User: The target is a bacterial MIP18 family-like domain-containing protein.

Target sequence: MKLREKIIQRLKEVIDPETLVDVVSMGLIKNLNVTEEGNVSLEFQPSSSVCPLALPLALDIENALKTLSEIRDLSVTIRDHQMAVELNRYLKKERE

Starting nanobody, numbered sequentially: QVQLVESGGGVVQTGDSLMLSCTVSGHTSNILVAGWFRQTPRKQREFVAAILVKEGLTIYGNSVKGRFTVSRDNAKNMVYLRMNSLKPEDTAVYFCAVYRRYPTPSGYYNTILYWGQGTQVTVSS

Predicted structure:
Amino acid sequence: MKLREKIIQRLKEVIDPETLVDVVSMGLIKNLNVTEEGNVSLEFQPSSSVCPLALPLALDIENALKTLSEIRDLSVTIRDHQMAVELNRYLKKERE
Amino acid sequence: QVQLVESGGGVVQTGDSLMLSCTVSGHTSNILVAGWFRQTPRKQREFVAAILVKEGLTIYGNSVKGRFTVSRDNAKNMVYLRMNSLKPEDTAVYFCAVYRRYPTPSGYYNTILYWGQGTQVTVSS
Repeated sequence: MKLREKIIQRLKEVIDPETLVDVVSMGLIKNLNVTEEGNVSLEFQPSSSVCPLALPLALDIENALKTLSEIRDLSVTIRDHQMAVELNRYLKKERE
Repeated sequence: QVQLVESGGGVVQTGDSLMLSCTVSGHTSNILVAGWFRQTPRKQREFVAAILVKEGLTIYGNSVKGRFTVSRDNAKNMVYLRMNSLKPEDTAVYFCAVYRRYPTPSGYYNTILYWGQGTQVTVSS
């Protein structure tokens, strides 16, 4: 199975606790890019611009993908949220 | 595992203020977000306000921004919603909610949402 397919299957295990539907089926994963070197980037678009789960779900996404040893570098960015700048700053801190 | 009990609801007049309280008890570790939702008979449950527990960041729904303030007392595991300049459209059942993170057997985390039973707020014209 190619790395891109493994990523999508793993992301289907990340459940939005409000809907009980996975983040892939809800269409919350945008612009997924996977290089042959294992560099992975994606954007997480919360269901609303005021979603209180934006940071927790972004962390859950990051944590789920870190279990895939083929990923060399991972970048998850929150988009289309009124607090996106602040939330992405916190997301960077949790990675470090 | 987590119990949420709301209090402070009631009947008030347009322009009044009201403060709701929520006691959070049980397994309170790994709570990432605490906040408030509301529901009217005609509409789906609406996000009101939340606080990110570790970061202290507050997030407000557009219809309440500038009028409502969410806060938390960490020592007492209490969550508050101060509602100022109340309008008839604020009439709803208000629910306290917390998002608790837990590890899965696969070695990563999921988040669980817990709800209180709600408290009625009615704003008369």

Advisor: Every structure and effect described here comes from a computed prediction, not a measurement.

User: The first candidate carries L32M, V33L and I112V. In CDR1, L32 and V33 rest against target P56, while CDR3's I112 grazes target P17. How would these mutations change the predicted interaction?

Advisor: They would weaken it. L33 reaches target P52 as well as P56, but M32 only brushes P56. Binder Y99 loses target P52, and binder K54 loses its salt bridge to target E94. The larger leucine may displace its neighbours.

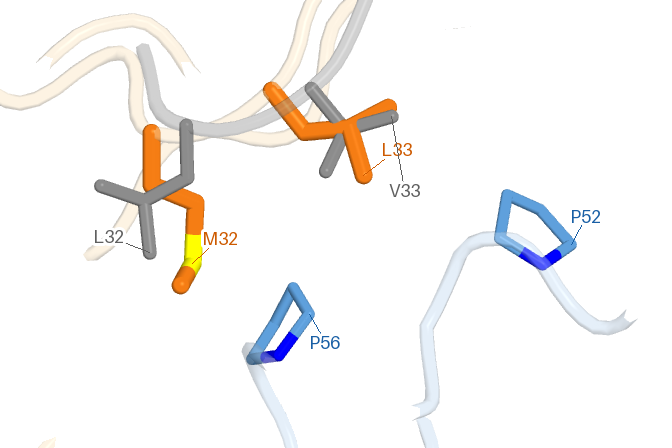
V33L and L32M beside target P52 and P56, with old side chains gray, new ones orange and target residues blue. In every panel, a dashed line is a polar contact in that particular model; the text follows the consensus of the predictions, so the two can differ.

User: Next, V33L comes with T58W in CDR2, where threonine skims target M83. Is predicted binding preserved?

Advisor: No, it's reduced. W58 adds no real contact. L33 shifts from target P56 to P52, and binder Y99 again loses P52. Both losing candidates share V33L, which suggests crowding there.

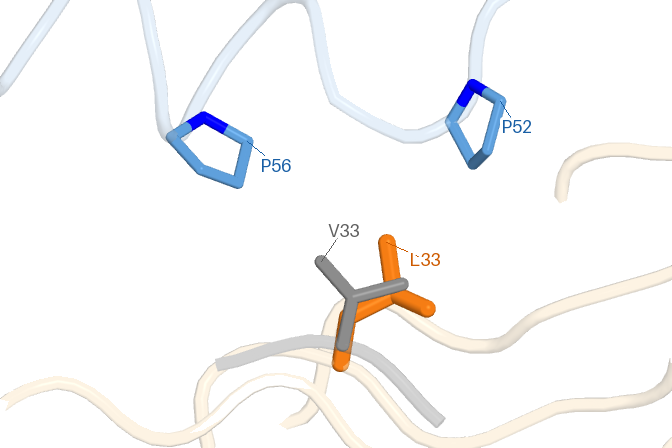
V33L with target P52 and P56.

User: A50I replaces a CDR2 alanine grazing target P52. Y108V replaces a CDR3 tyrosine that lies across target R10, E13, N63, A64 and T67 and hydrogen-bonds to E13. Does the pair favour binding or disfavour it?

Advisor: It is predicted to disfavour it. I50 settles against target P52, but V108 loses target N63, T67 and the hydrogen bond. Valine is probably too short to span the two helices.

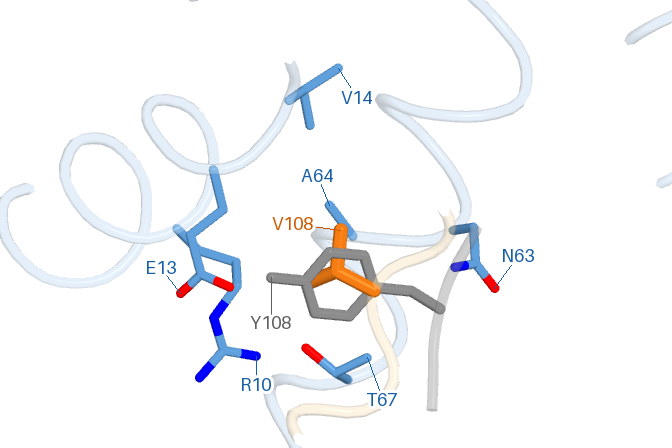
Y108V with target R10, E13, N63, A64 and T67.

User: Suppose the working design acquires L57E, R101N and Y108F. CDR2's L57 touches target M83, E86 and Y90, CDR3's R101 forms a salt bridge with target D60, and Y108 bonds to target E13. Which way would predicted binding move?

Advisor: Downward, most likely. E57 retains only a faint touch on target Y90, and N101 has no stable partner. F108 covers the patch but lacks the hydroxyl for target E13. Any of these could matter, and glutamate seems ill suited to a largely nonpolar site beside target E86.

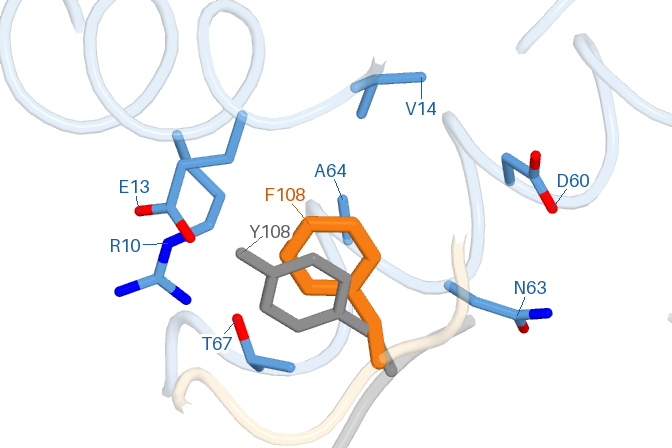
Y108F with target R10, E13, V14, N63, A64 and T67.

User: Evaluate the effect of L52E, E55Y and N110Q on affinity. In CDR2, L52 and E55 touch target L55, and E55 also meets target Y90. CDR3's N110 sits loosely near target E13, V14, I15 and D60.

Advisor: Predicted affinity increases, and this becomes the working design. E52 still touches target L55. Y55 keeps both contacts and hydrogen-bonds to target E94, while Q110 bonds to the backbone of target I15. Glutamine's extra reach plausibly helps, though its share cannot be separated.

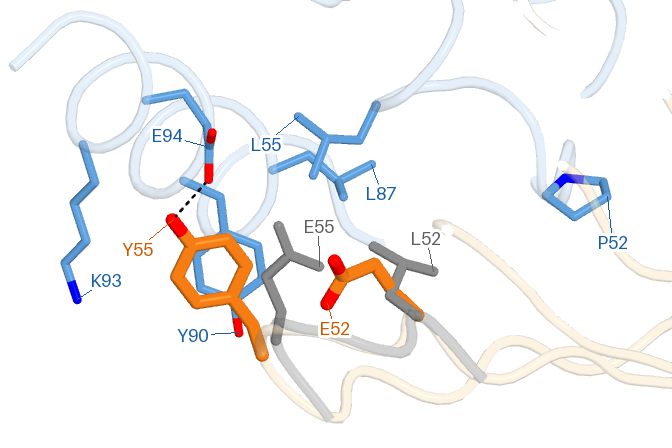
E55Y and L52E with target L55, Y90 and E94.

User: Choose one label for V33W, Y108G and Y109F together: beneficial, detrimental or neutral. V33 touches target P56, Y108 spans the patch around target E13, and CDR3's Y109 touches target N63.

Advisor: Strongly detrimental, by prediction. W33 contacts target P52 and P56, and F109 keeps N63, but G108 barely reaches the target. Binder S106 picks up the bond to target E13, apparently a poor substitute for a whole aromatic ring.

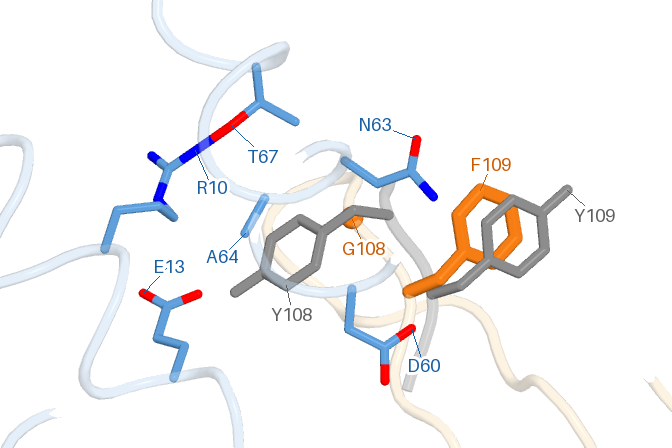
Y108G and Y109F with target R10, E13, N63, A64 and T67.

User: How would L57K, G107F and T111E change the predicted interaction? L57 lies against target M83, L87 and Y90. In CDR3, G107 grazes target T67, while T111 touches target P17 and bonds to target D60 through side chain and backbone.

Advisor: They would weaken it sharply, and no reliable binding arrangement emerges. Possibly glutamate at 111 is repelled by target D60, and lysine at 57 suits its nonpolar surroundings poorly.

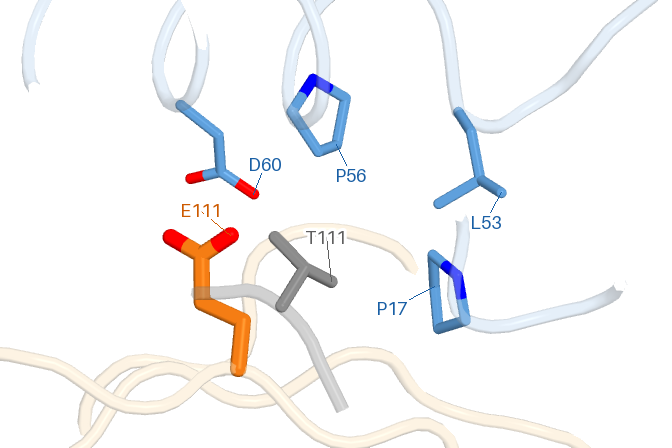
T111E overlaid on the earlier pose, with target P17, L53, P56 and D60.

User: Is predicted binding preserved with E52D, Y55N and Y99E? E52 and Y55 touch target L55, and Y55 also engages target Y90 and E94. CDR3's Y99 nestles among target P17, E18, P52 and L53, hydrogen-bonding to E18.

Advisor: No, it's greatly reduced, and the binder cannot be placed with confidence. One likely problem is that Y99E trades a ring for a negative charge among nonpolar residues and near target E18.

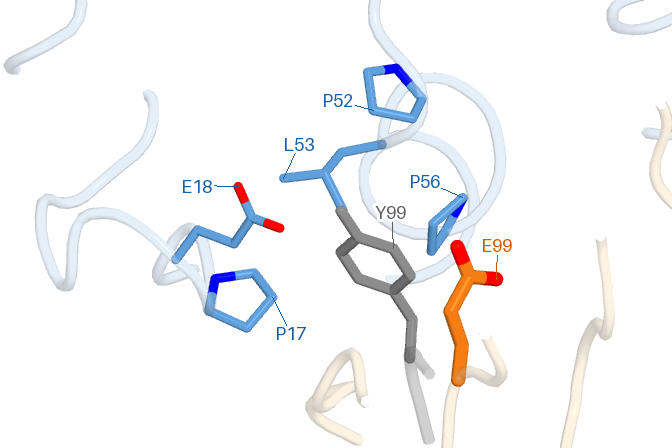
Y99E with target P17, E18, P52, L53 and P56.

User: Do Y55F, L57I and T111V favour binding or disfavour it? Y55 bonds to target E94, L57 touches target M83, L87 and Y90, and T111 bonds to target D60.

Advisor: They are predicted to disfavour it heavily. F55 and V111 keep their nonpolar contacts but lose those hydrogen bonds, and I57 loses target M83. Valine nearly matches threonine in shape, so the missing hydroxyl at 111 is a plausible cause.

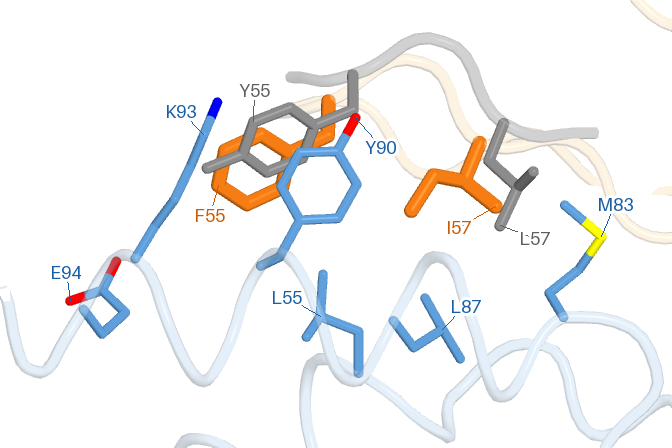
Y55F and L57I with target L55, M83, L87, Y90 and E94.

User: If the working design acquires L57I with Y55E, which way would predicted binding move? L57 has the same contacts, and Y55 touches target L55 and Y90 while bonding to E94.

Advisor: Upward, most likely, and both mutations are kept. The restored E55 forms a salt bridge with target K93, I57 fits against target M83, E86 and L87, and binder E52 gains a hydrogen bond to target Y90. Charge pairing may help. Evidently neither I57 nor losing the bond to target E94 is necessarily harmful, which casts more suspicion on T111V.

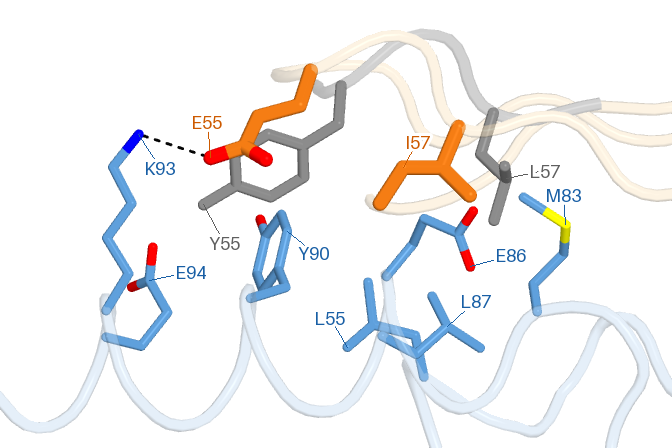
L57I and Y55E with target M83, E86, L87, Y90 and K93.

User: Evaluate I57L, R101S and L113I for affinity. I57 touches target M83, E86 and L87, R101 pairs with target D60, and CDR3's L113 touches target E18.

Advisor: Predicted affinity decreases. I113 adds target P17, but L57 loses target L87, S101 makes no lasting contact, and binder E52 leaves target Y90. Isoleucine's branching may position CDR2 better, though the lost salt bridge could also contribute.

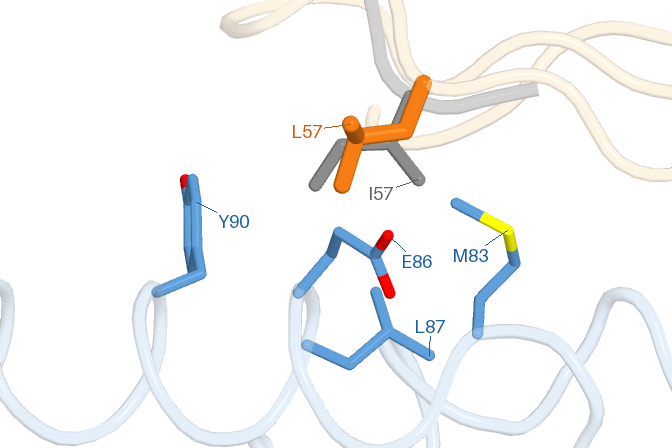
I57L with target M83, E86, L87 and Y90.

User: Which label fits Y99G with G107Y: beneficial, detrimental or neutral? Y99 covers target P52 and L53 and bonds to E18, while G107 skims target T67.

Advisor: Severely detrimental in the prediction, with no trustworthy pose. Removing the ring at 99 probably leaves a cavity, and a bulky residue at 107 may disturb a loop shape that needs glycine.

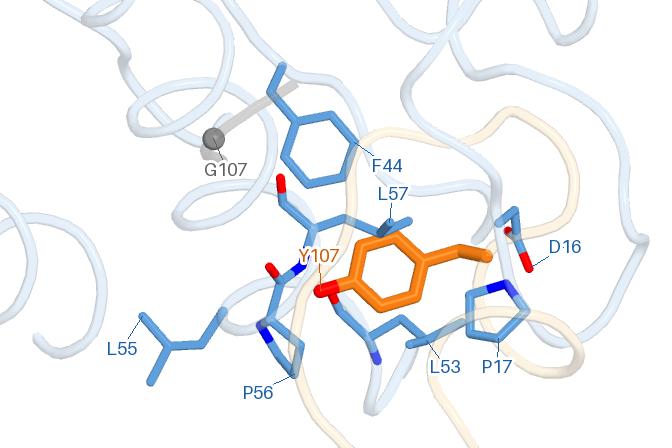
G107Y overlaid on the earlier pose, with target P17, L53, L55 and P56.

User: How would K54W, Y99F and T111Y change the predicted interaction? CDR2's K54 pairs with target E94, Y99 bonds to target E18, and T111 touches target P17 and P56 while bonding to D60.

Advisor: They would weaken it greatly. W54 spreads over target L55, P56, L59 and Y90 and bonds to Y90, but binder L32 and E52 lose contacts there. F99 and Y111 keep their packing without the hydrogen bonds. Extra bulk apparently cannot replace the lost polar partnerships.

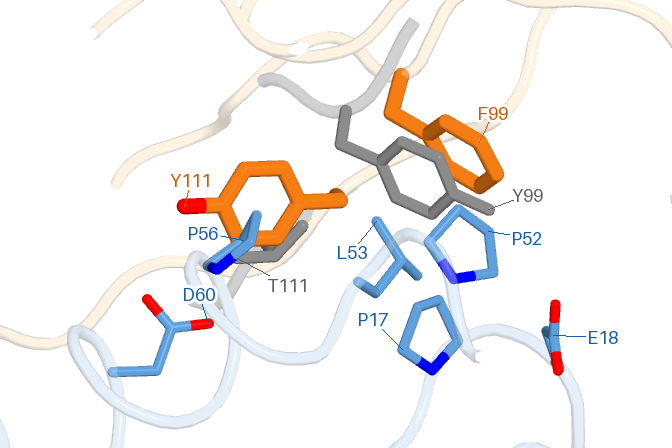
T111Y and Y99F with target P17, E18, P52, L53, P56 and D60.

User: Is predicted binding preserved with I57Y, R101Y and S106D? I57 touches target M83, E86 and L87, R101 pairs with target D60, and CDR3's S106 grazes target E13.

Advisor: No, it falls steeply. Y57 touches only target Y90, Y101 finds no steady partner, and D106 puts a negative charge near target E13. Binder I59 and Y60 also let go of the target's H81 and Q82 loop. Poor fit and repulsion may both contribute.

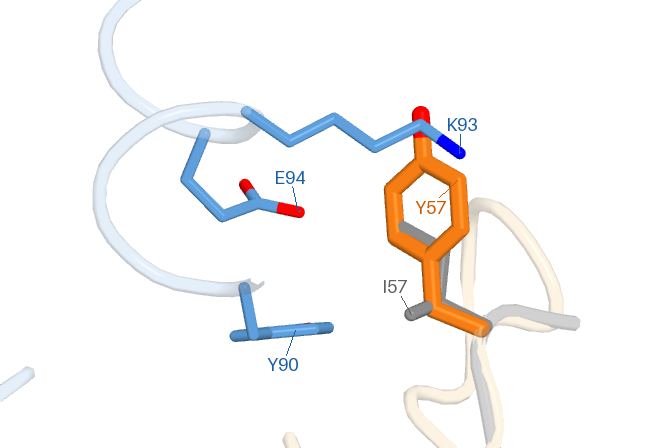
I57Y with target Y90, K93 and E94, the old binder overlaid on the new pose.

User: Do L32I, Y102R and L113I favour binding or disfavour it? L32 touches target P56 and L59, CDR3's Y102 has no stable contact, and L113 touches target E18.

Advisor: They are predicted to favour it, and all three join the working design. I32 lies against target L55 and P56, I113 adds target P17, and binder R101 now touches target L59 and bonds to its backbone. Snugger packing may explain the gain. R102 has no stable contact either, so its role is unclear.

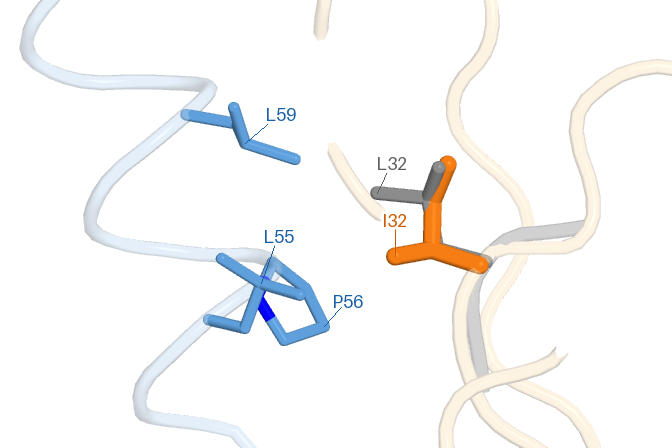
L32I with target L55, P56 and L59.

User: If the working design acquires R101S and Y109P, which way would predicted binding move? R101 engages target L59 and D60, and Y109 touches target N63 and bonds to it through its own backbone.

Advisor: Probably nowhere, so the working design stands. S101 loses its contacts, and P109 touches target N63 without the bond. Binder Q110 gains a bond to the backbone of target E13. The contacts do not readily explain the tolerance, but R101 looks dispensable here.

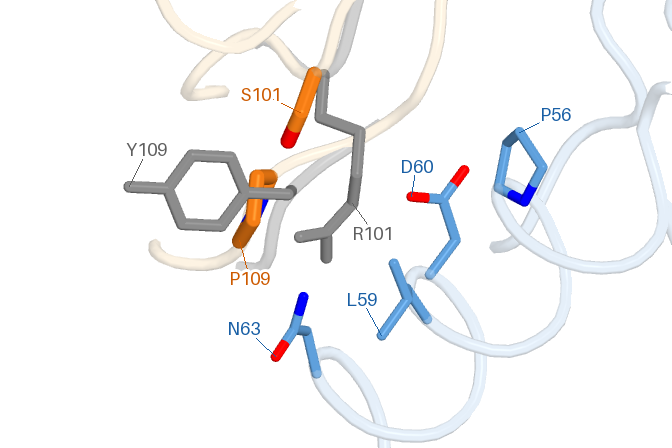
R101S and Y109P with target P56, L59, D60 and N63.

User: Evaluate Y99K, R101N and Q110R for affinity. Y99 covers target P52 and L53, R101 engages target L59 and D60, and Q110 touches target I15 and bonds to its backbone.

Advisor: Predicted affinity decreases sharply, with no dependable pose. Since serine is tolerated at 101, a charge in the nonpolar site at 99 is the likelier cause, although Q110R may contribute.

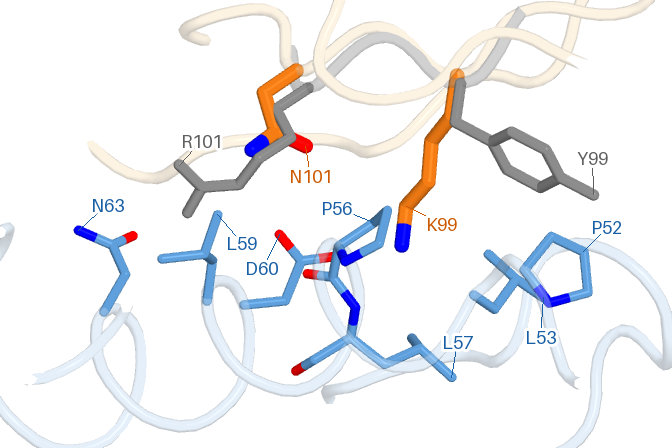
Y99K and R101N overlaid on the earlier pose, with target P52, L53, P56, L59 and D60.

User: Which design is best overall, and what does this target want?

Advisor: The best carries L32I, L52E, L57I, Y102R, N110Q and L113I, and is predicted to bind far better than the start.

Final sequence: QVQLVESGGGVVQTGDSLMLSCTVSGHTSNIIVAGWFRQTPRKQREFVAAIEVKEGITIYGNSVKGRFTVSRDNAKNMVYLRMNSLKPEDTAVYFCAVYRRRPTPSGYYQTIIYWGQGTQVTVSS

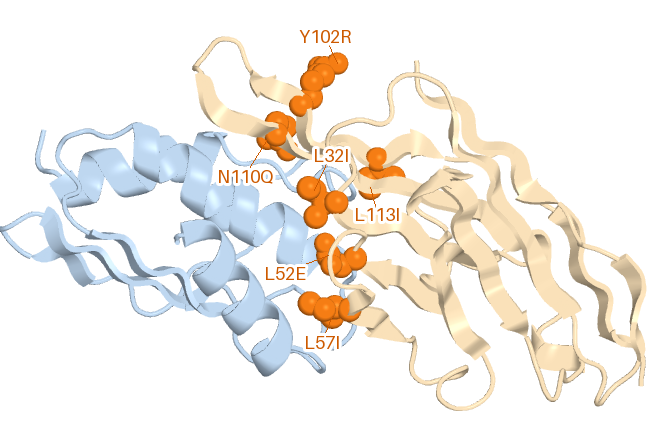
The final complex, with the target pale blue, the binder pale orange and changed side chains as orange spheres.

The predictions favor keeping three CDR3 residues: Y99 over target P52 and L53, Y108 across the helices bearing target E13 and N63, and the small, hydroxyl-bearing T111 at target D60. Every candidate replacing one fares worse, though always alongside other mutations. Q110 adds a bond to the backbone of target I15, while R101 appears more replaceable.

They also favor compact branched side chains: I32 and V33 at target P56, I57 at target M83 and L87, and I113 at target P17. Framework F47 and CDR2's I59 cover target V50. Polar partners suit the target's last helix, with binder E52 meeting Y90, K54 meeting E94 and E55 meeting K93.

They disfavor candidates with charges at binder positions 57 or 99, extra bulk at 33, 107 or 111, or acidic residues next to target E13 or D60.